# Designing a minibinder for a DUF1273 protein

The target is a DUF1273 domain-containing protein from Eubacteriales.

Target sequence: MKITCCFTGHRSISPNVKKKIEKRFENEIIHLVDQGVTTFLCGGALGFDTLAAHCVLRLKQHYPQVQLWLVLPCRNQAEGWAESDRVVYDQIKRQADRVIYTSDTYWPGCMHKRNRFLADHSYWCICYLNQPGGGTRYTVETCLQKGVRVINLADETPSRGDQ

Starting binder: QEMSVEELERKVRAILRENGLGGMTPEEFAEYIRKKSGKEAEEYLNNMVKDPESKEILYMLIDYAEWKEDR

The two are predicted to dock like this:
Amino acid sequence: MKITCCFTGHRSISPNVKKKIEKRFENEIIHLVDQGVTTFLCGGALGFDTLAAHCVLRLKQHYPQVQLWLVLPCRNQAEGWAESDRVVYDQIKRQADRVIYTSDTYWPGCMHKRNRFLADHSYWCICYLNQPGGGTRYTVETCLQKGVRVINLADETPSRGDQ
Amino acid sequence: QEMSVEELERKVRAILRENGLGGMTPEEFAEYIRKKSGKEAEEYLNNMVKDPESKEILYMLIDYAEWKEDR
């Protein structure tokens, strides 16, 4: 069943970019919900992941079938983050329908393992990739190799028959 | 199973030596890659190493550098 969508994107997304893509992001999520997607997998990182989690939590208010699952690389992902970022992270964790840890504590490959989990358990991926490197690039490549359907919010809206 | 930071750095040093970059520390290499655009970084890594395991090790190093940066 094609009911899962993951997120991947850069850890630093400017406020201007957030404003620019947020509405389209919500519309893409709604479009997937209309196709039967119920479960959204989020890595809980700073930047794009935080924006994605907030989008899902807002839409849950109007789509009761929607679930937010956090797929976290380790139990201490937010250790050492700025206090304001830790507060937001904890708020998102408390509101998630499920929290999955792919490793217990930090080790150098734990984010890579978490990103592989996202690709392995998703039929859809919504991403923001405008710099094709790092963990986001790897996750998107893994998704494409597995036949996961990828929607990149950094792309201009493709030409459609409806212009 | 899970590797330590010390083991990661040892593996990275070996990869760097095998590819003519033995004078560069793992930290210097991560910094060099992180300063590239993502496309440039991917092309560099693909040209530098051919085997998937070495490429994954280098991505783990880059992830580790990003982990530290957020702290």

All structures and binding effects here are computed, not measured.

## Around target R137 and R11

Problem: The starting binder is the first template, meaning the best design so far. How does it respond to K36→S, G38→F and K39→E?

Solution: The design ranks better and becomes the template. G38, in binder helix 3, only grazes target Q131, P132 and G133, whereas F38 rests against Q131 and R137. S36 brushes P132, and position 39 loses its faint contact there. The ring may supply surface that glycine lacks, and removing two lysines may suit the positive R137, but these effects cannot be separated.

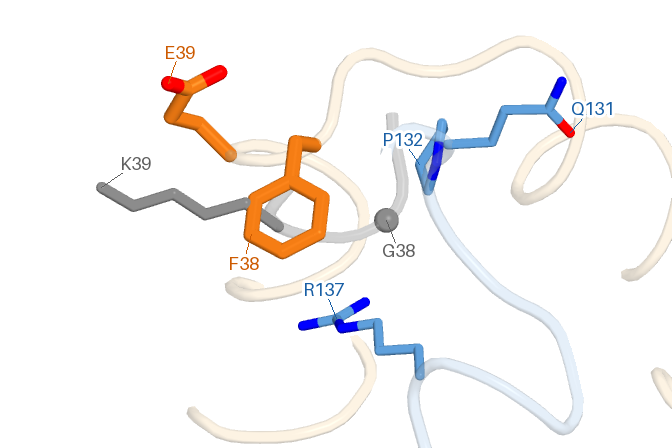
G38→F and K39→E near Q131, P132 and R137, with the old binder laid onto the new pose; old side chains are gray, new ones orange and target residues blue. In every panel, a dashed line is a polar contact in that particular model; the text follows the consensus of the predictions, so the two can differ.

Problem: What follows from F38→M, E42→V, Y64→K and E66→K?

Solution: The design scores far below the template and cannot be placed reliably on the target. In the template, F38 and E42 lie against target R137, Y64 meets Y106, and E66 forms a salt bridge with R11. Lysine at 66 would face a like charge, one plausible cause among several.

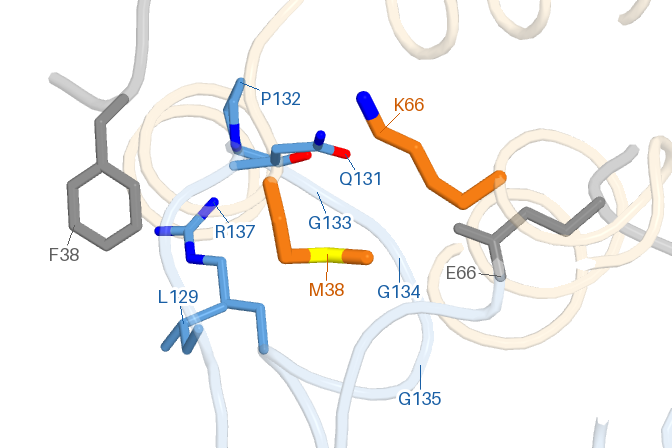
F38→M and E66→K laid onto the earlier pose, near target Q131 to G135 and R137.

## The chain ends and the target's P108 loop

Problem: M3→K and R71→P alter opposite ends of the binder. What is their effect?

Solution: Predicted affinity decreases sharply, and the binding mode becomes uncertain. M3 only skims target W107 and P108, but R71 hydrogen-bonds to the backbone of Q77 and E79. Proline cannot donate such bonds, which may contribute.

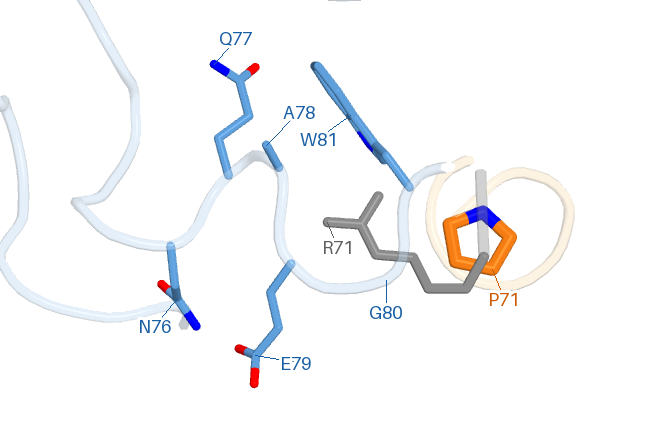
R71→P laid onto the earlier pose, beside target N76 to W81.

Problem: How does a design with L8→D and E66→M compare?

Solution: It ranks far worse, with no dependable model of the complex. L8, in binder helix 1, covers target P108, a nonpolar ring poorly suited to aspartate. Methionine at 66 cannot keep the salt bridge to R11. Either change could be costly.

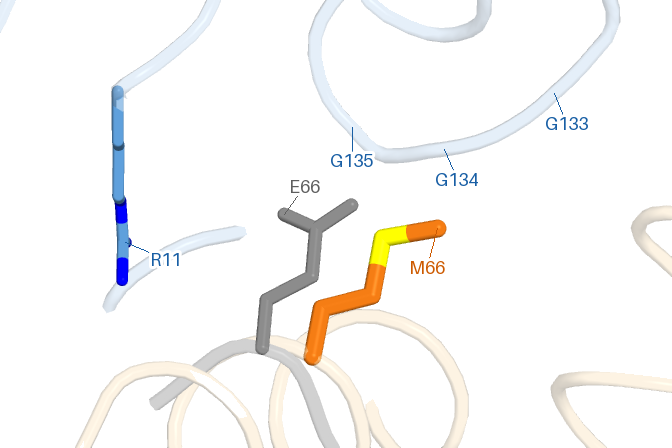
E66→M near target R11, G133, G134 and G135.

Problem: What does V5→Q do alone?

Solution: It brings a large predicted loss and leaves the binder's placement unresolved. V5 also sits against target P108. The likely lesson is that this spot favors a compact hydrophobic side chain over a longer, polar one.

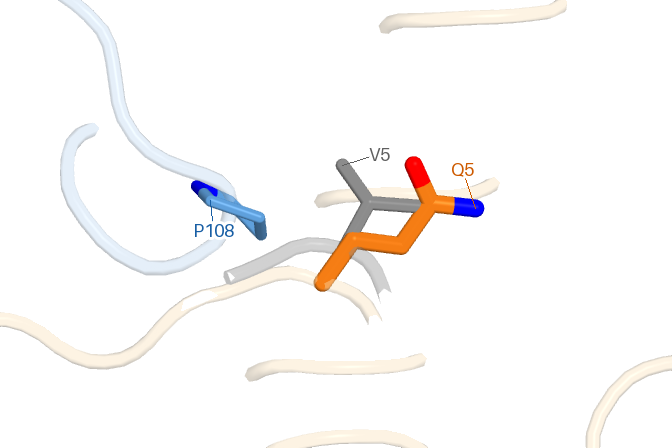
V5→Q beside target P108.

Problem: Where do L8→F and M60→N take the template?

Solution: The modelled interaction gets stronger, and both replacements are carried forward. F8 keeps the contact with target P108, plausibly offering it a broader face. In helix 4, M60 touches G109 and H112, while N60 touches P108 and G109. Elsewhere, binder F38 gains a backbone hydrogen bond with P132 and reaches Y138 and E141, although E56 and D63 lose contacts. Neither replacement can claim the gain alone.

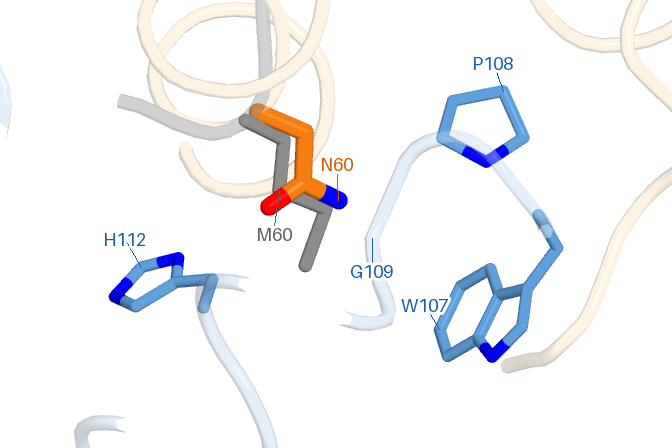
M60→N near target W107, P108, G109 and H112.

Problem: Y64→F removes one hydroxyl group. How does the design fare?

Solution: It scores below the template. Both rings lie against target Y106 and P108, so the contacts do not explain the difference.

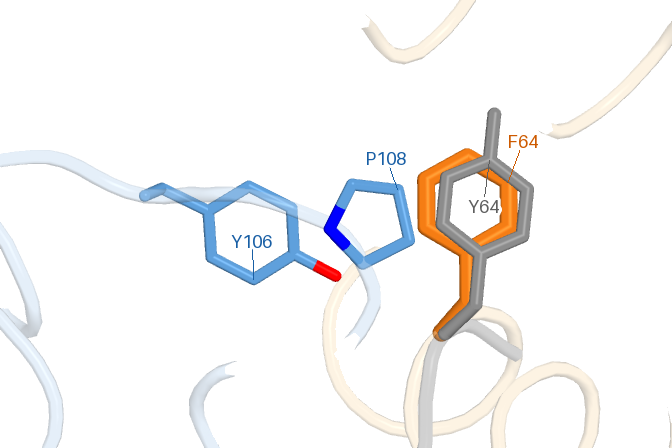
Y64→F beside target Y106 and P108.

## Along binder helix 4

Problem: What happens with S37→I, E56→D, I62→A and E66→Y?

Solution: The result is a large predicted loss, without a trustworthy docking arrangement. In the template, S37 touches target P132, E56 pairs with R116, and I62 covers G134. E66 engages both R11 and the G135 backbone. Alanine would cover less of G134 and tyrosine lacks the charge for R11, though the blame cannot be assigned.

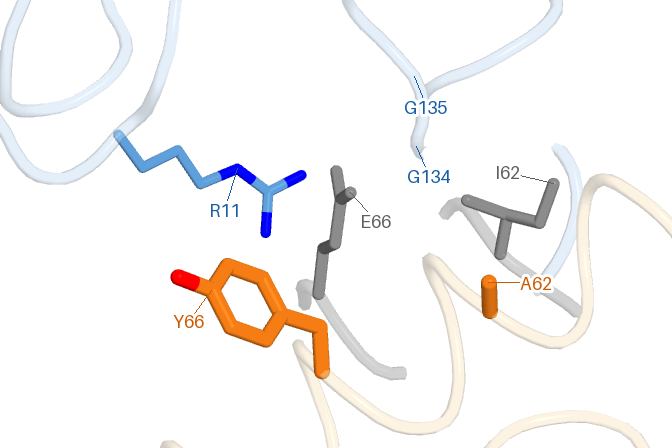
E66→Y and I62→A near target R11, G134 and G135.

Problem: How do E39→L, E56→A, D63→E and R71→Q affect the ranking?

Solution: The design ranks far worse, and its position on the target is unclear. The first two replacements remove acids that form salt bridges with target R137 and R116, and R71→Q changes the partner of the Q77 and E79 backbone. D63 nestles against M111 and hydrogen-bonds to the H112 backbone, a geometry that the longer glutamate might not match.

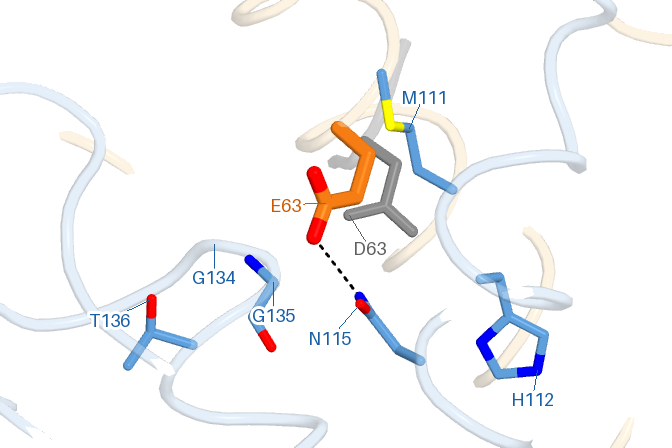
D63→E among target M111, H112, N115 and G134 to T136.

Problem: Binder K68 has no stable contact with the target. What comes of K68→L?

Solution: Predicted affinity increases greatly, making this the new template. L68 does not engage the target either, but contacts shift elsewhere. Binder L58 meets target Y138, Y59 meets H112, and N60 hydrogen-bonds to the P108 backbone, while the salt bridge from E56 to R116 disappears. Leucine may steady helix 4 or adjust its seating, an indirect effect that can only be inferred.

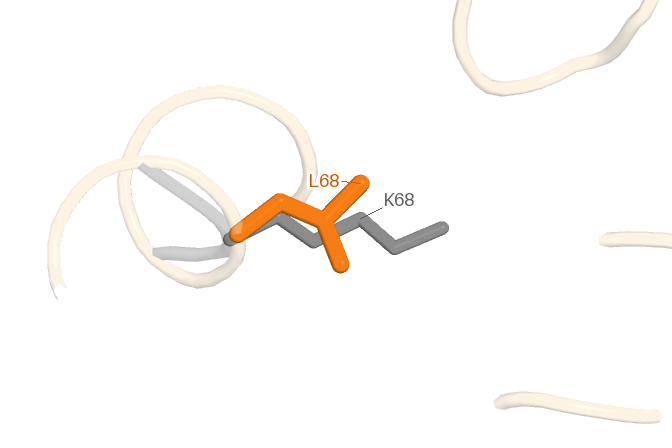
K68→L, with no target residue close enough to draw.

## The target's Y106 and W107

Problem: What is the effect of Q1→E, M3→K, V5→I and E39→Y?

Solution: The modelled interaction gets weaker. I5 keeps valine's contacts with target Y106 and P108, and K3 leans on W107, but position 1 loses its light touch on W107. Y39 gives up the salt bridge to R137, and binder E2 parts from W107 and K113. The lost charge pairs may outweigh what K3 adds.

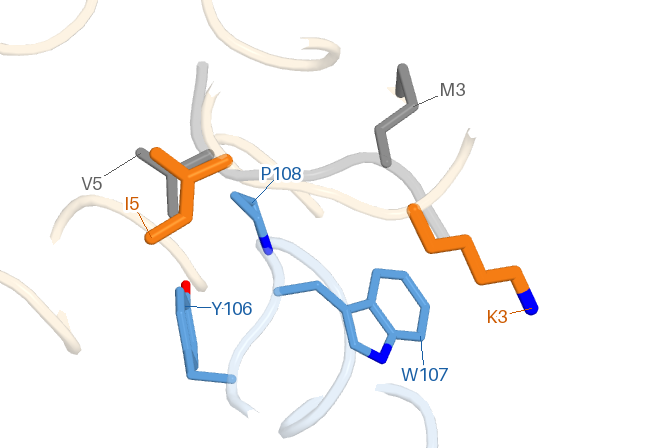
V5→I and M3→K near target Y106, W107 and P108.

Problem: How does V5→I perform when paired with L45→A?

Solution: This design scores far below the template. I5 retains target P108 but loses Y106, which binder Y64 now touches. The salt bridges from E2 and E39 vanish, as does L58's contact with Y138. Position 45 has no steady target contact with either side chain, so shrinking it may disturb the binder's own packing, but that replacement is not tested alone.

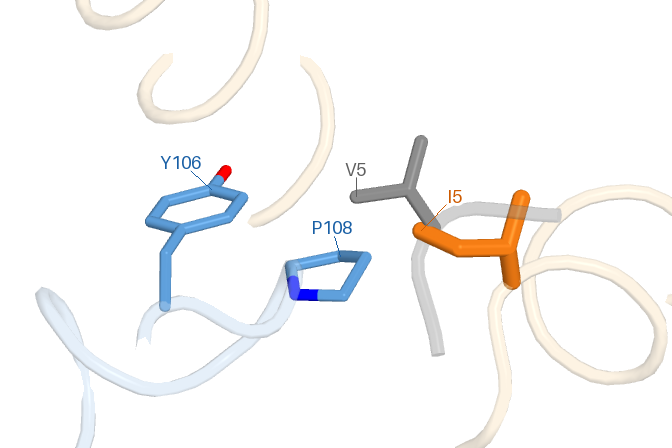
V5→I beside target Y106 and P108.

Problem: What results from E2→Q, N60→S, E66→D and W67→E?

Solution: Predicted affinity decreases steeply, and the binder shifts. Q2 hydrogen-bonds to target T105 instead of pairing with K113, and S60 trades P108 for H112. The shorter D66 keeps its bond to G135 but loses R11. E67 still touches Y106 and M111 and adds a hydrogen bond to Y106, yet lacks tryptophan's broad ring. The new polar contacts apparently do not repay the losses.

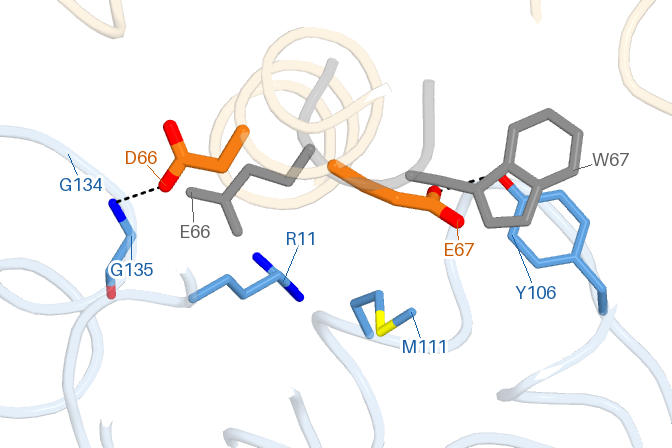
W67→E and E66→D near target R11, Y106, M111, G134 and G135.

## The binder's aromatic positions and their neighbors

Problem: What does Y32→L do in binder helix 2?

Solution: The ranking is essentially unchanged, and the template stays. Neither side chain has a lasting target contact, which is consistent with a tolerant position.

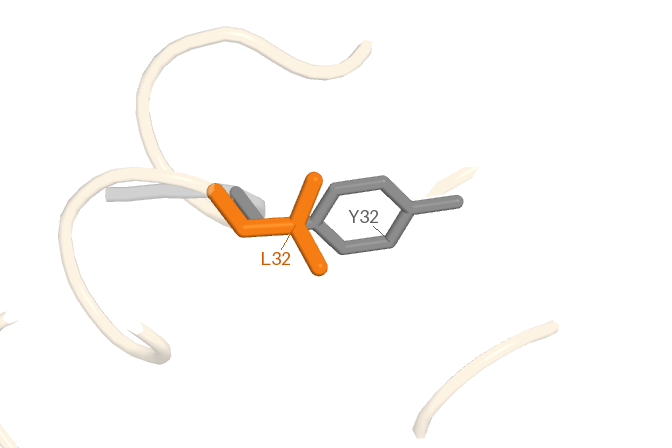
Y32→L, with no target residue near enough to show.

Problem: How does the binder fare with F8→N, Y59→L, E69→I and D70→L?

Solution: It ranks far worse, and no arrangement is predicted with confidence. The replacements remove one ring from target P108 and another from H112 and Y138. They also remove two acids that form salt bridges with R11, which nonpolar side chains cannot do. Any of these losses could matter.

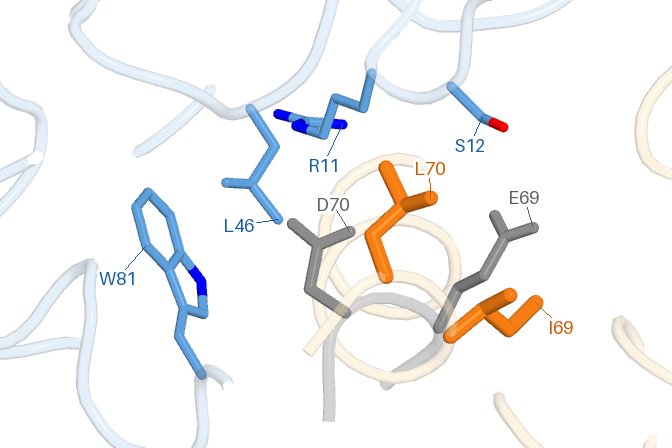
D70→L and E69→I near target R11, S12, L46 and W81.

Problem: What follows from Y32→F, F38→P, E53→D and N60→Y?

Solution: There is a predicted gain, and all four enter the template. Y60 gives up asparagine's hydrogen bond to target P108 but spreads across W107, P108 and G109. P38 keeps R137 and Y138 while losing E141 and the backbone bond to P132. Positions 32 and 53 stay out of contact. Binder R34 gains a backbone bond with G134, D70 reaches W81 and R71 reaches G80, while E2 and E39 lose their salt bridges. Wider coverage by Y60 is a plausible contributor, but it is not isolated.

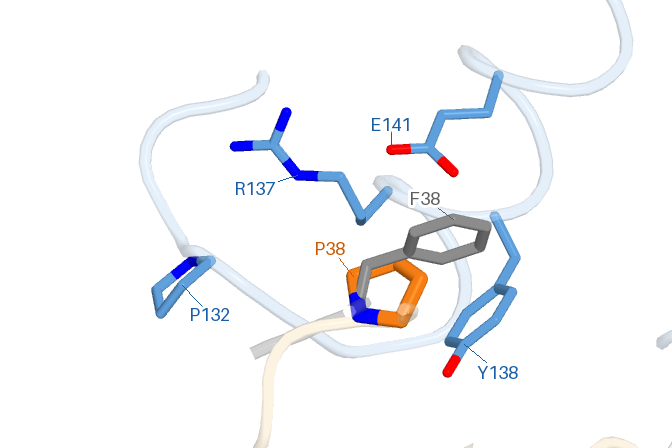
F38→P near target P132, R137, Y138 and E141.

Problem: How does Y60→F compare?

Solution: The design scores level with the template, so tyrosine stays. F60 covers the same target residues, W107, P108 and G109, suggesting that the hydroxyl adds little here.

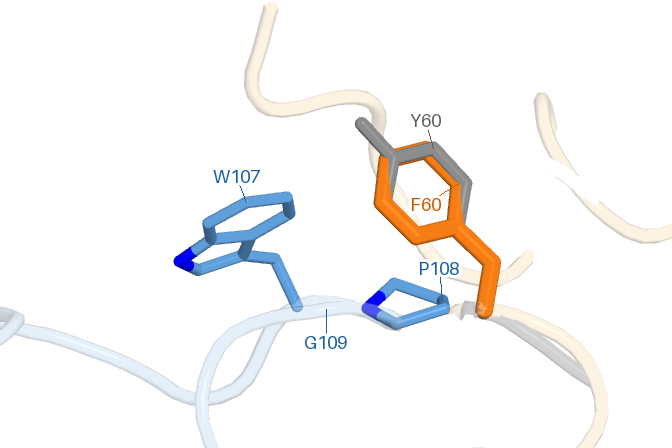
Y60→F beside target W107, P108 and G109.

## What the target wants

The best design overall carries L8→F, Y32→F, K36→S, G38→P, K39→E, E53→D, M60→Y and K68→L. It ranks far better than the start, and its interface is predicted with confidence.

Final binder: QEMSVEEFERKVRAILRENGLGGMTPEEFAEFIRKSSPEEAEEYLNNMVKDPDSKEILYYLIDYAEWLEDR

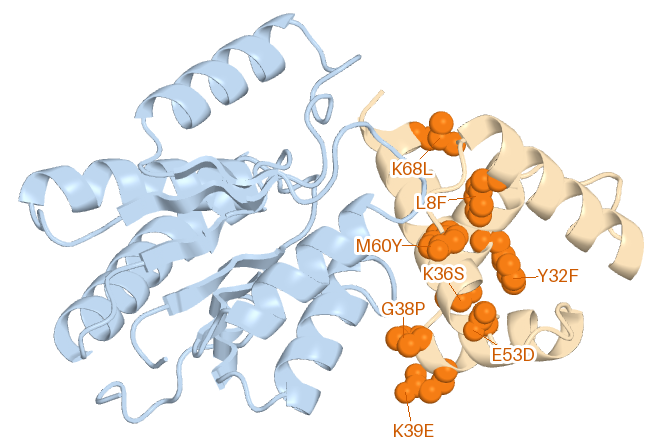
The whole final complex, with the target pale blue, the binder pale orange and side chains that differ from the start as orange spheres.

The predictions favor hydrophobic cover for the target's Y106 to G109 loop, supplied by a compact valine at binder position 5, phenylalanine at 8 and tyrosine or phenylalanine at 60. Binder W67 covers target Y106 and M111, while P38, L58, Y59 and I62 gather around Y138. Leucine is favored over lysine at 68, and tyrosine over phenylalanine at 64, for reasons the direct contacts leave open.

The favored polar contacts are the acids E66 and D70 facing target R11, the short D63 bonding to the backbone from G109 to H112, and R71 bonding to the E79 backbone.

The predictions argue most directly against glutamine at 5. They also discourage small polar residues at 8, shrinking L45, and replacing D63, E66, W67, D70 or R71, although those warnings come from designs with several replacements at once.